Nanobody variants against a Thermoplasmata pleckstrin homology domain protein

A tyrosine on a helix was the only aromatic residue at this site on the bacterial pleckstrin homology domain-containing protein from Thermoplasmata. It shared the site with an acidic loop, a stretch of strand and the end of another helix.

Target sequence: MGLTKKDLTVDDEGIIIDHSLVSLTLPYSEIEDAVLVDEESFKLGHVVSGEKTDRRYIGKYVNSAFGIYTMYAYADVPKFIVVTYGGGKTLVFNLPTVSATEKTAEKMGAVSE

Starting nanobody (VHH): QVQLQESGGGLVQAGGSLRLSCAASGRGSGPVVWGWFRQAPGKEREFVTAITNISDSTNYADSVKGRFTISRDNAKNTAYLQMNSLKPEDTAVYYCAGLRGKISSSESDYAYWGQGTQVTVSS

The predicted pose of the binder on its target:
Amino acid sequence: MGLTKKDLTVDDEGIIIDHSLVSLTLPYSEIEDAVLVDEESFKLGHVVSGEKTDRRYIGKYVNSAFGIYTMYAYADVPKFIVVTYGGGKTLVFNLPTVSATEKTAEKMGAVSE
Amino acid sequence: QVQLQESGGGLVQAGGSLRLSCAASGRGSGPVVWGWFRQAPGKEREFVTAITNISDSTNYADSVKGRFTISRDNAKNTAYLQMNSLKPEDTAVYYCAGLRGKISSSESDYAYWGQGTQVTVSS
């Protein structure tokens, strides 16, 4: 019996997000760069489509640094993994805790800022 | 760009042990797969072993299974090769390599390479 369906998976193949607002399958071979940032060095911008609540940031967002980008994050986790892929596209995500986000960044070979 | 640097090579008697290290440094994202390759004099470079950062999945060449162990420390951006029960035929230059993709035994899939470290096993 399946328990709770995971919407985000980071495994040996890459990153998979399977959510009603964001669907993305991203092999590591398509990832150009990954950077771990804290929330003070990162501007969310505005929601183009999706959700921006006290709990979750999910959808297409826009800011001056990235233009239109994909967001999949927990709003109360002040660490983010910024992924550049597919010729300059951007995914920003985190996991439910700071520790899980940091460990995932390490596994992905991400640079800390 | 990411640079790989091997250390720990040297001369050892047959039956002995050595531990190689490979550290990644520089700008840019590091590997998600670490590999070790070796090249003996007059031979082509061959696959030794590889490990992934995510699941700890490993792959070993048949000639080293049971004697060599690959490991890594994600926090230090470093991989290790523990070589036990060394034989004269293990004599080679050992190269650390990295890639951002699926684990592979093919050297053409690896984008990052160290300069190599000499391992010499005397009889």

Residues were numbered sequentially along each chain, without an antibody numbering scheme. All structures and outcomes came from a prediction model's view of the interface, and none was measured.

In the starting design, CDR2 faced the acidic loop. Binder T52, S55 and S57 hydrogen bonded to target D12, binder I54 lay among target V10, D11, D12, Y28 and K107, and binder N53 met target K107. In CDR1, binder S29 bonded to target D33 and A34, binder G30 paired backbones with target G109, and binder V32 rested against target Y28 and M108. In CDR3, binder R100 bonded to the backbone of target S29 and M108, and binder K102 formed a salt bridge with target E13. The binder's framework residue N74 touched target E106 and K107.

Each variant was made from the best design so far, called the template, and compared with it.

Variant 1. G30S+R100G gave much lower predicted affinity, and the nanobody could not be placed reliably. Binder G30 had bonded to target G109 through its backbone, an approach that a side chain might hinder. Glycine at binder position 100 also removed the long side chain that had reached target M108. Either loss could have been responsible.

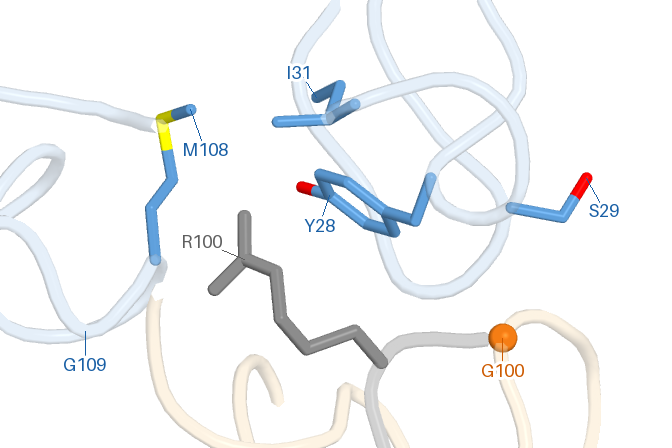
R100G beside target Y28, S29 and M108, with the old side chain gray, the new residue orange and target residues blue. These views use one predicted model apiece and draw its polar contacts as dashes; a bond that most other predictions lack is treated as absent in the text.

Variant 2. With G30R+I54L, predicted binding was greatly reduced. No dependable complex emerged. Arginine added bulk and charge where CDR1 had run against target G109, while leucine moved the branch point of the side chain lying between target Y28 and K107. Poor shape fit was plausible at both positions.

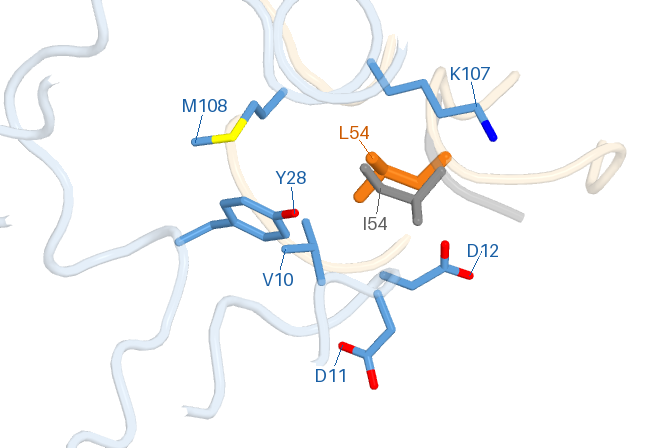
I54L among target V10, D11, Y28 and K107.

Variant 3. G30N+T52N decreased predicted affinity. The binding geometry became uncertain, leaving only the old contacts as a guide. Asparagine could in principle hydrogen bond to target D12 as binder T52 had, but with a different reach, and at binder position 30 it may have disfavored a backbone shape open to glycine.

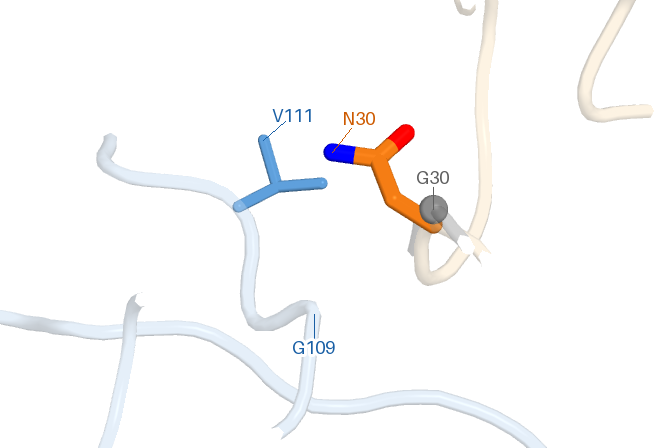
G30N next to target G109 and V111.

Variant 4. Predicted affinity was far lower for T52N+R100V, which had no trustworthy placement. The binder lost the hydroxyl directed at target D12, and valine offered neither the length nor the hydrogen bond donors with which arginine had reached the backbone of target M108. The starting design remained the template.

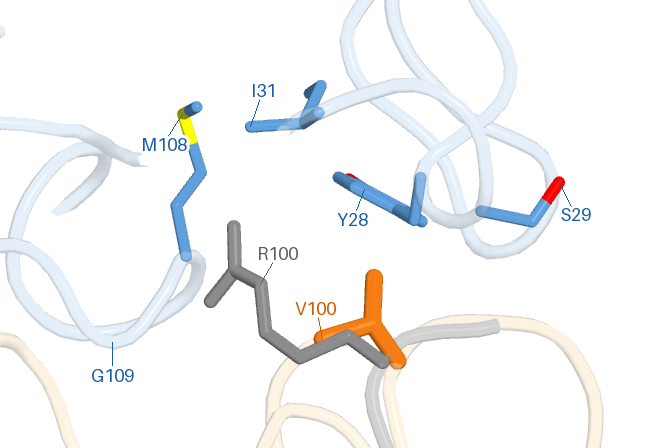
R100V overlaid on the template's pose, near target Y28, S29 and M108.

Variant 5. W34T+T52S gave much higher predicted affinity and became the template. Binder S52 kept the hydrogen bond to target D12 without threonine's packing, while binder position 34 had no lasting target contact before or after. Binder S29 now leaned on target D33, and binder R100 lay along target Y28, bonding to the backbone of target I31 and E32. Binder N53 lost its bond to target K107, and binder I54 left target V10. Removing the large tryptophan may have let the loops settle differently, but neither mutation was tested alone.

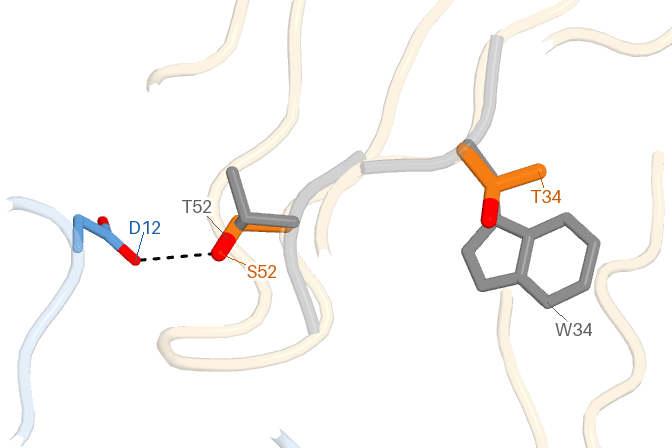
T52S and W34T, shown with target D12.

Variant 6. R100D+K102N sharply reduced predicted binding and left the interface unresolved. Asparagine could not keep the salt bridge from binder K102 to target E13, and aspartate put a negative charge where arginine had met backbone carbonyls. Stripping positive charge from CDR3 probably suited this acidic surface poorly.

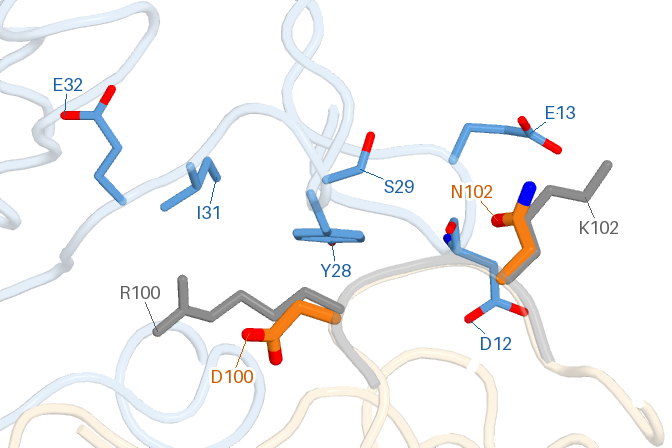
R100D and K102N overlaid on the template's pose, with target E13, Y28, I31 and E32.

Variant 7. For N53D+I54Y, predicted affinity decreased steeply, and no reliable arrangement was found. Aspartate might have complemented target K107, which binder N53 had touched. Tyrosine, however, may have been too large for the space isoleucine had filled among target D11, Y28, K107 and M108.

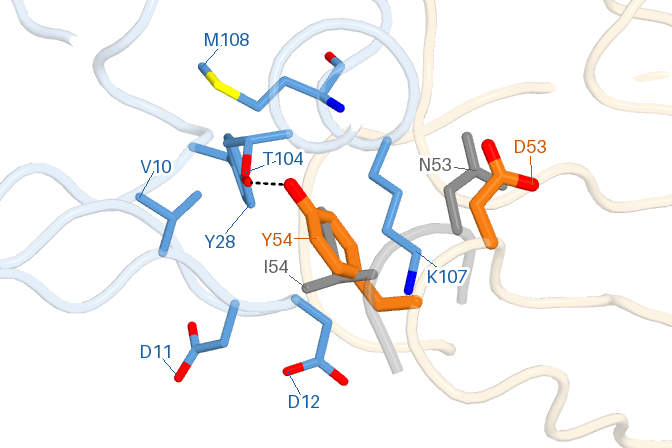
I54Y and N53D with target D11, Y28, K107 and M108.

Variant 8. N53R+I54F also had far lower predicted affinity, again without a settled complex. Arginine brought a like charge toward target K107, and phenylalanine put a ring in place of binder I54. Since opposite charges at position 53 had fared alike, aromatic bulk at 54 was the simpler explanation, though an unproven one.

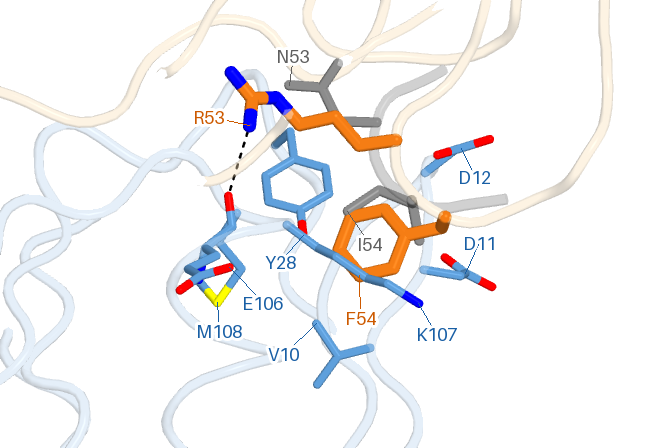
I54F and N53R with target Y28, E106, K107 and M108.

Variant 9. G30H+S52N greatly reduced predicted binding. The nanobody's position was too uncertain to assign new contacts. Histidine may have crowded the backbone pairing with target G109, while asparagine replaced the compact hydroxyl that had served target D12.

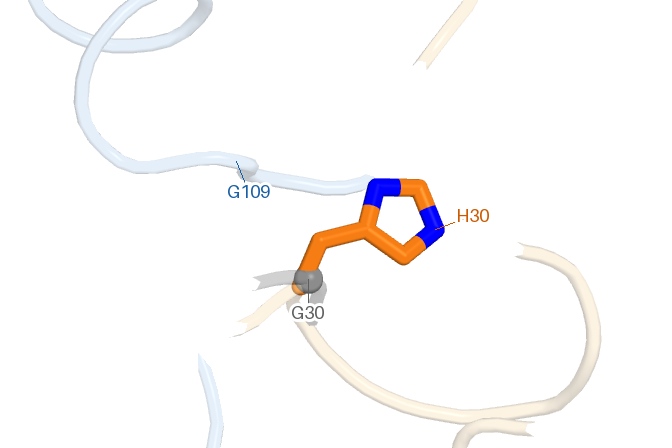
G30H beside target G109.

Variant 10. With S55H+R100F, predicted affinity was much lower and the docking was unreliable. Binder S55 had held target D12 through both backbone and side chain, a close arrangement that a ring might disturb. Phenylalanine could conceivably lie against target Y28, but could not replace arginine's bonds to the backbone of target I31 and E32.

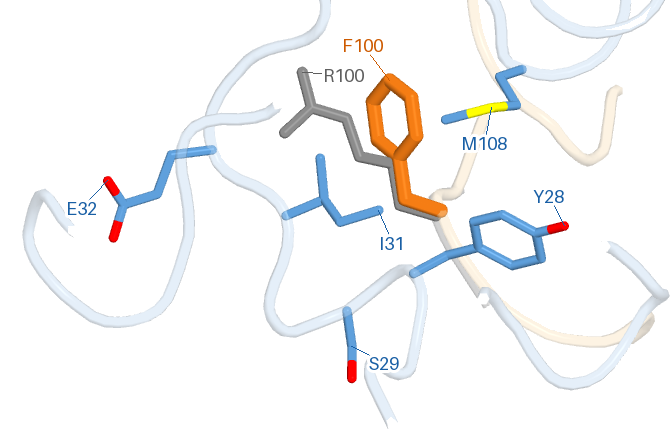
R100F overlaid on the template's pose, near target Y28, I31 and E32.

Variant 11. With G28Y+R100K, predicted affinity increased, and both mutations were carried forward. Glycine had only grazed the target, whereas the new binder Y28 lay across target I31, D33, A34 and G109. Binder K100 rested against target Y28 and S29 and kept a bond to the backbone of target I31. Binder R27 gained a salt bridge with target D33, binder S29 took over the pairing with target G109 from binder G30, and binder V32 left target M108. Better coverage of the strand may have helped, although the lysine's share could not be separated.

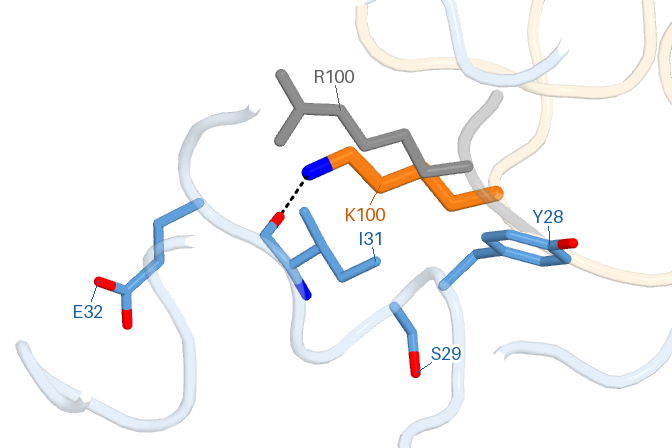
R100K with target Y28, S29, I31 and E32.

Variant 12. S29A+I54L led to a large decrease in predicted affinity, with no credible bound geometry. Alanine lacked the hydroxyl that binder S29 had offered to the backbone of target G109. Leucine at binder position 54 again accompanied a large loss, suggesting that hydrophobicity alone was not enough beside target Y28 and K107.

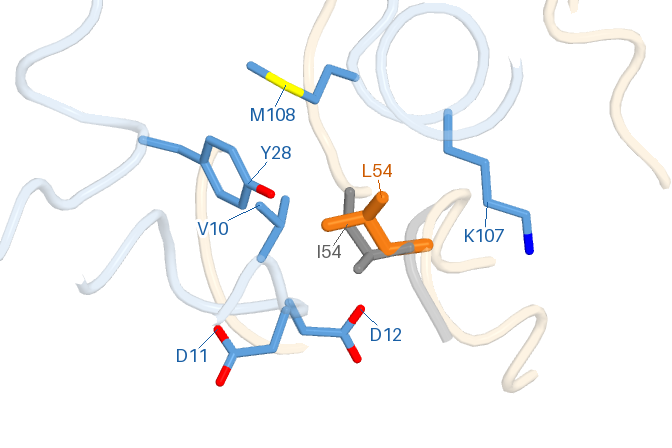
I54L surrounded by target D11, Y28, K107 and M108.

Variant 13. Predicted binding for I54L+S55D was strongly reduced, and the complex was poorly defined. Besides repeating the leucine, this variant placed a carboxylate where binder S55 had hydrogen bonded to target D12. Repulsion between the aspartates was a likely additional cost.

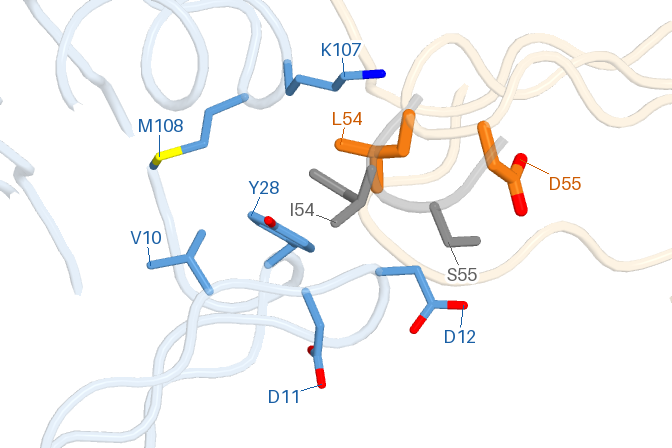
I54L and S55D with target D11, D12, Y28 and K107.

Variant 14. R27P+V32I had much lower predicted affinity, although an interface was still modelled. Proline lost the salt bridge to target D33 and made no stable contact, while isoleucine met target Y28 as valine had. A new bond from binder Y28 to the backbone of target M108, and contact between binder I54 and target D12, did not compensate. The lost charge, a stiffer CDR1 or the extra bulk at position 32 could each have contributed.

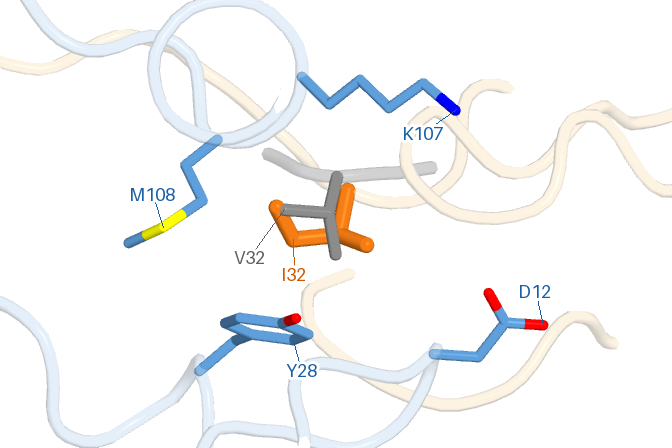
V32I near target D12, Y28, K107 and M108.

Variant 15. R27N+S52N reduced predicted binding. Binder N27 only brushed target D33 and V111, where arginine had formed a salt bridge to D33. Binder N52 sat against target D12 and bonded to its backbone, and binder I54 and S57 also gained contact with that aspartate. Asparagine could therefore be accommodated at position 52, but the rearrangement apparently did not repay the contacts given up.

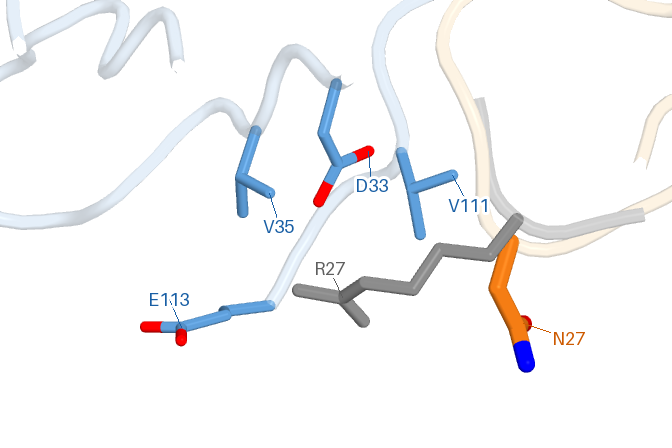
R27N with target D33, V35, V111 and E113.

Variant 16. After S55Y+K100F, predicted affinity decreased greatly, and no convincing placement remained. As in variant 10, rings replaced both a small partner of target D12 and a flexible cation that had reached the backbone of target I31. Crowding and lost hydrogen bonds were again plausible causes.

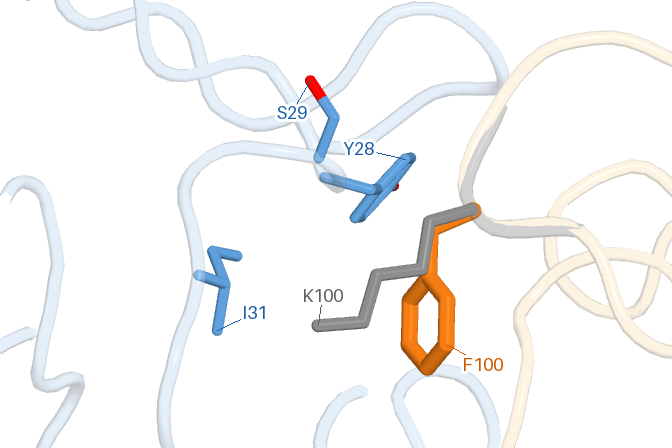
K100F overlaid on the template's pose, beside target Y28, S29 and I31.

Variant 17. S29L+L99F+K100R improved predicted binding and became the template. Binder L29 covered target I31, D33 and A34, the patch previously occupied by binder Y28, which withdrew to the edge. Binder G30 regained its backbone bond with target G109, and the restored R100 lay along target Y28, bonding to the backbone of that tyrosine and of target M108. Binder V32 and N53 recovered contact with target M108 and K107, respectively. The salt bridge from binder R27 and the backbone bond from binder S55 were lost, and position 99 made no lasting contact with either side chain. Covering the strand while G30 stayed paired may explain the gain, but no mutation was isolated.

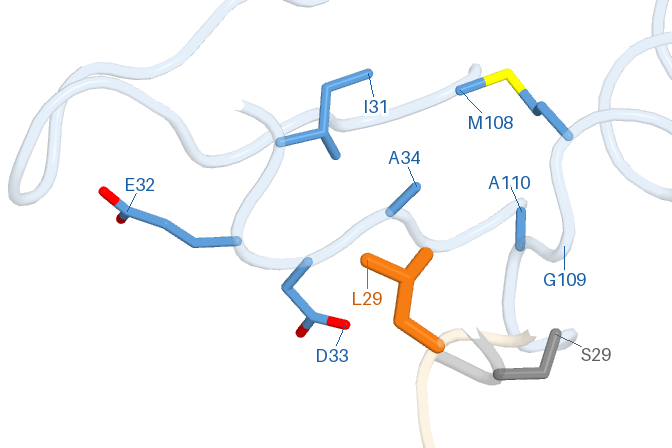
S29L with target I31, D33, A34 and G109.

Variant 18. Y28N+S55Q+R100F gave far lower predicted affinity and an indeterminate complex. Binder Y28 had made only glancing contact with target G109 and V111, so the other mutations seemed likelier causes. Glutamine may have been too long to meet target D12 as serine had, and phenylalanine's side chain could not bond to the target backbone.

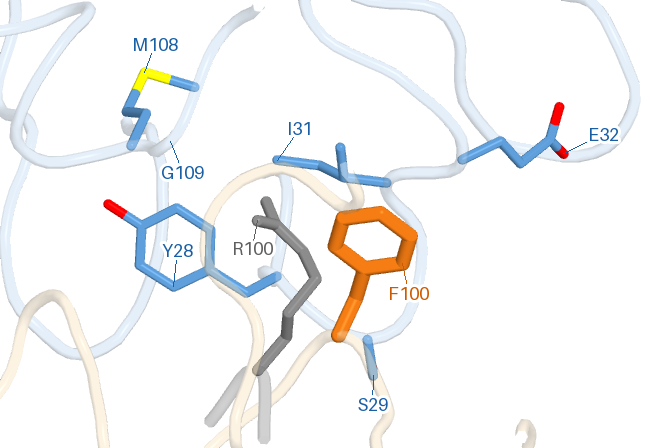
R100F among target Y28, S29, I31 and M108.

Variant 19. With L29R+G30S, predicted binding was greatly reduced. Binder R29 gave up leucine's patch on target I31, D33 and A34 and merely skimmed target G109, forming no salt bridge with D33. Binder S30 touched target G109 without the backbone hydrogen bond, and binder N74 lost contact with target K107. CDR1 thus lost both packing and backbone pairing, which probably accounted for the result.

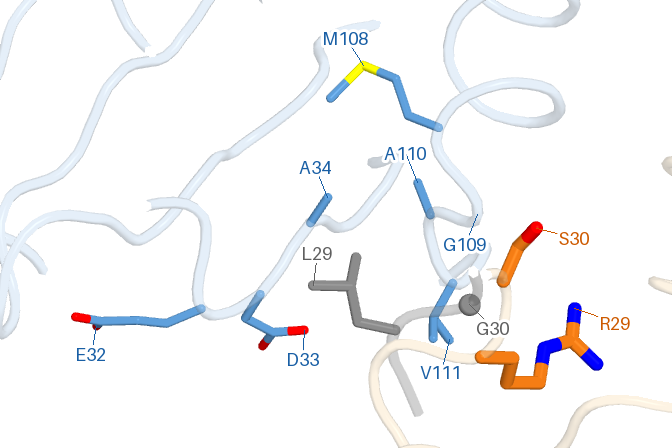
L29R and G30S with target D33, A34, M108 and G109.

The best design overall was variant 17, which differed from the start by G28Y+S29L+W34T+T52S+L99F. Its predicted affinity was much higher than that of the starting nanobody, and its interface was modelled with confidence.

Final sequence: QVQLQESGGGLVQAGGSLRLSCAASGRYLGPVVTGWFRQAPGKEREFVTAISNISDSTNYADSVKGRFTISRDNAKNTAYLQMNSLKPEDTAVYYCAGFRGKISSSESDYAYWGQGTQVTVSS

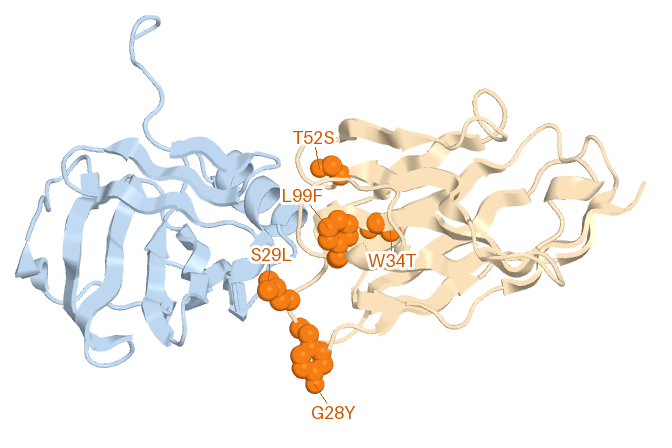
The whole final complex, with the target pale blue, the binder pale orange and side chains that differ from the start as orange spheres.

The predictions favored a binder that surrounded target Y28 with aliphatic side chains at V32 and I54 and a long, positive one at position 100. There, arginine or lysine could both lie against the ring and bond to the target backbone. At the acidic loop, they favored small hydroxyl donors at binder S52 and S55 for target D12, and a cation at binder K102 for target E13. In CDR1, they favored hydrophobic cover for target I31, D33 and A34, finally supplied by binder L29, next to a glycine at position 30 for pairing with target G109. Binder N53 and N74 added contact with target K107. Binder T34 and F99 arrived in improved variants, but direct contacts did not explain their role.

The predictions disfavored every side chain tried at binder position 30, leucine or aromatics at 54, bulkier or acidic residues at 55, arginine at 29, and loss of positive charge at 100 or 102. Because mutations always came in combination, these preferences remained inferences, best supported at positions 30, 54, 55 and 100, where several different replacements pointed the same way.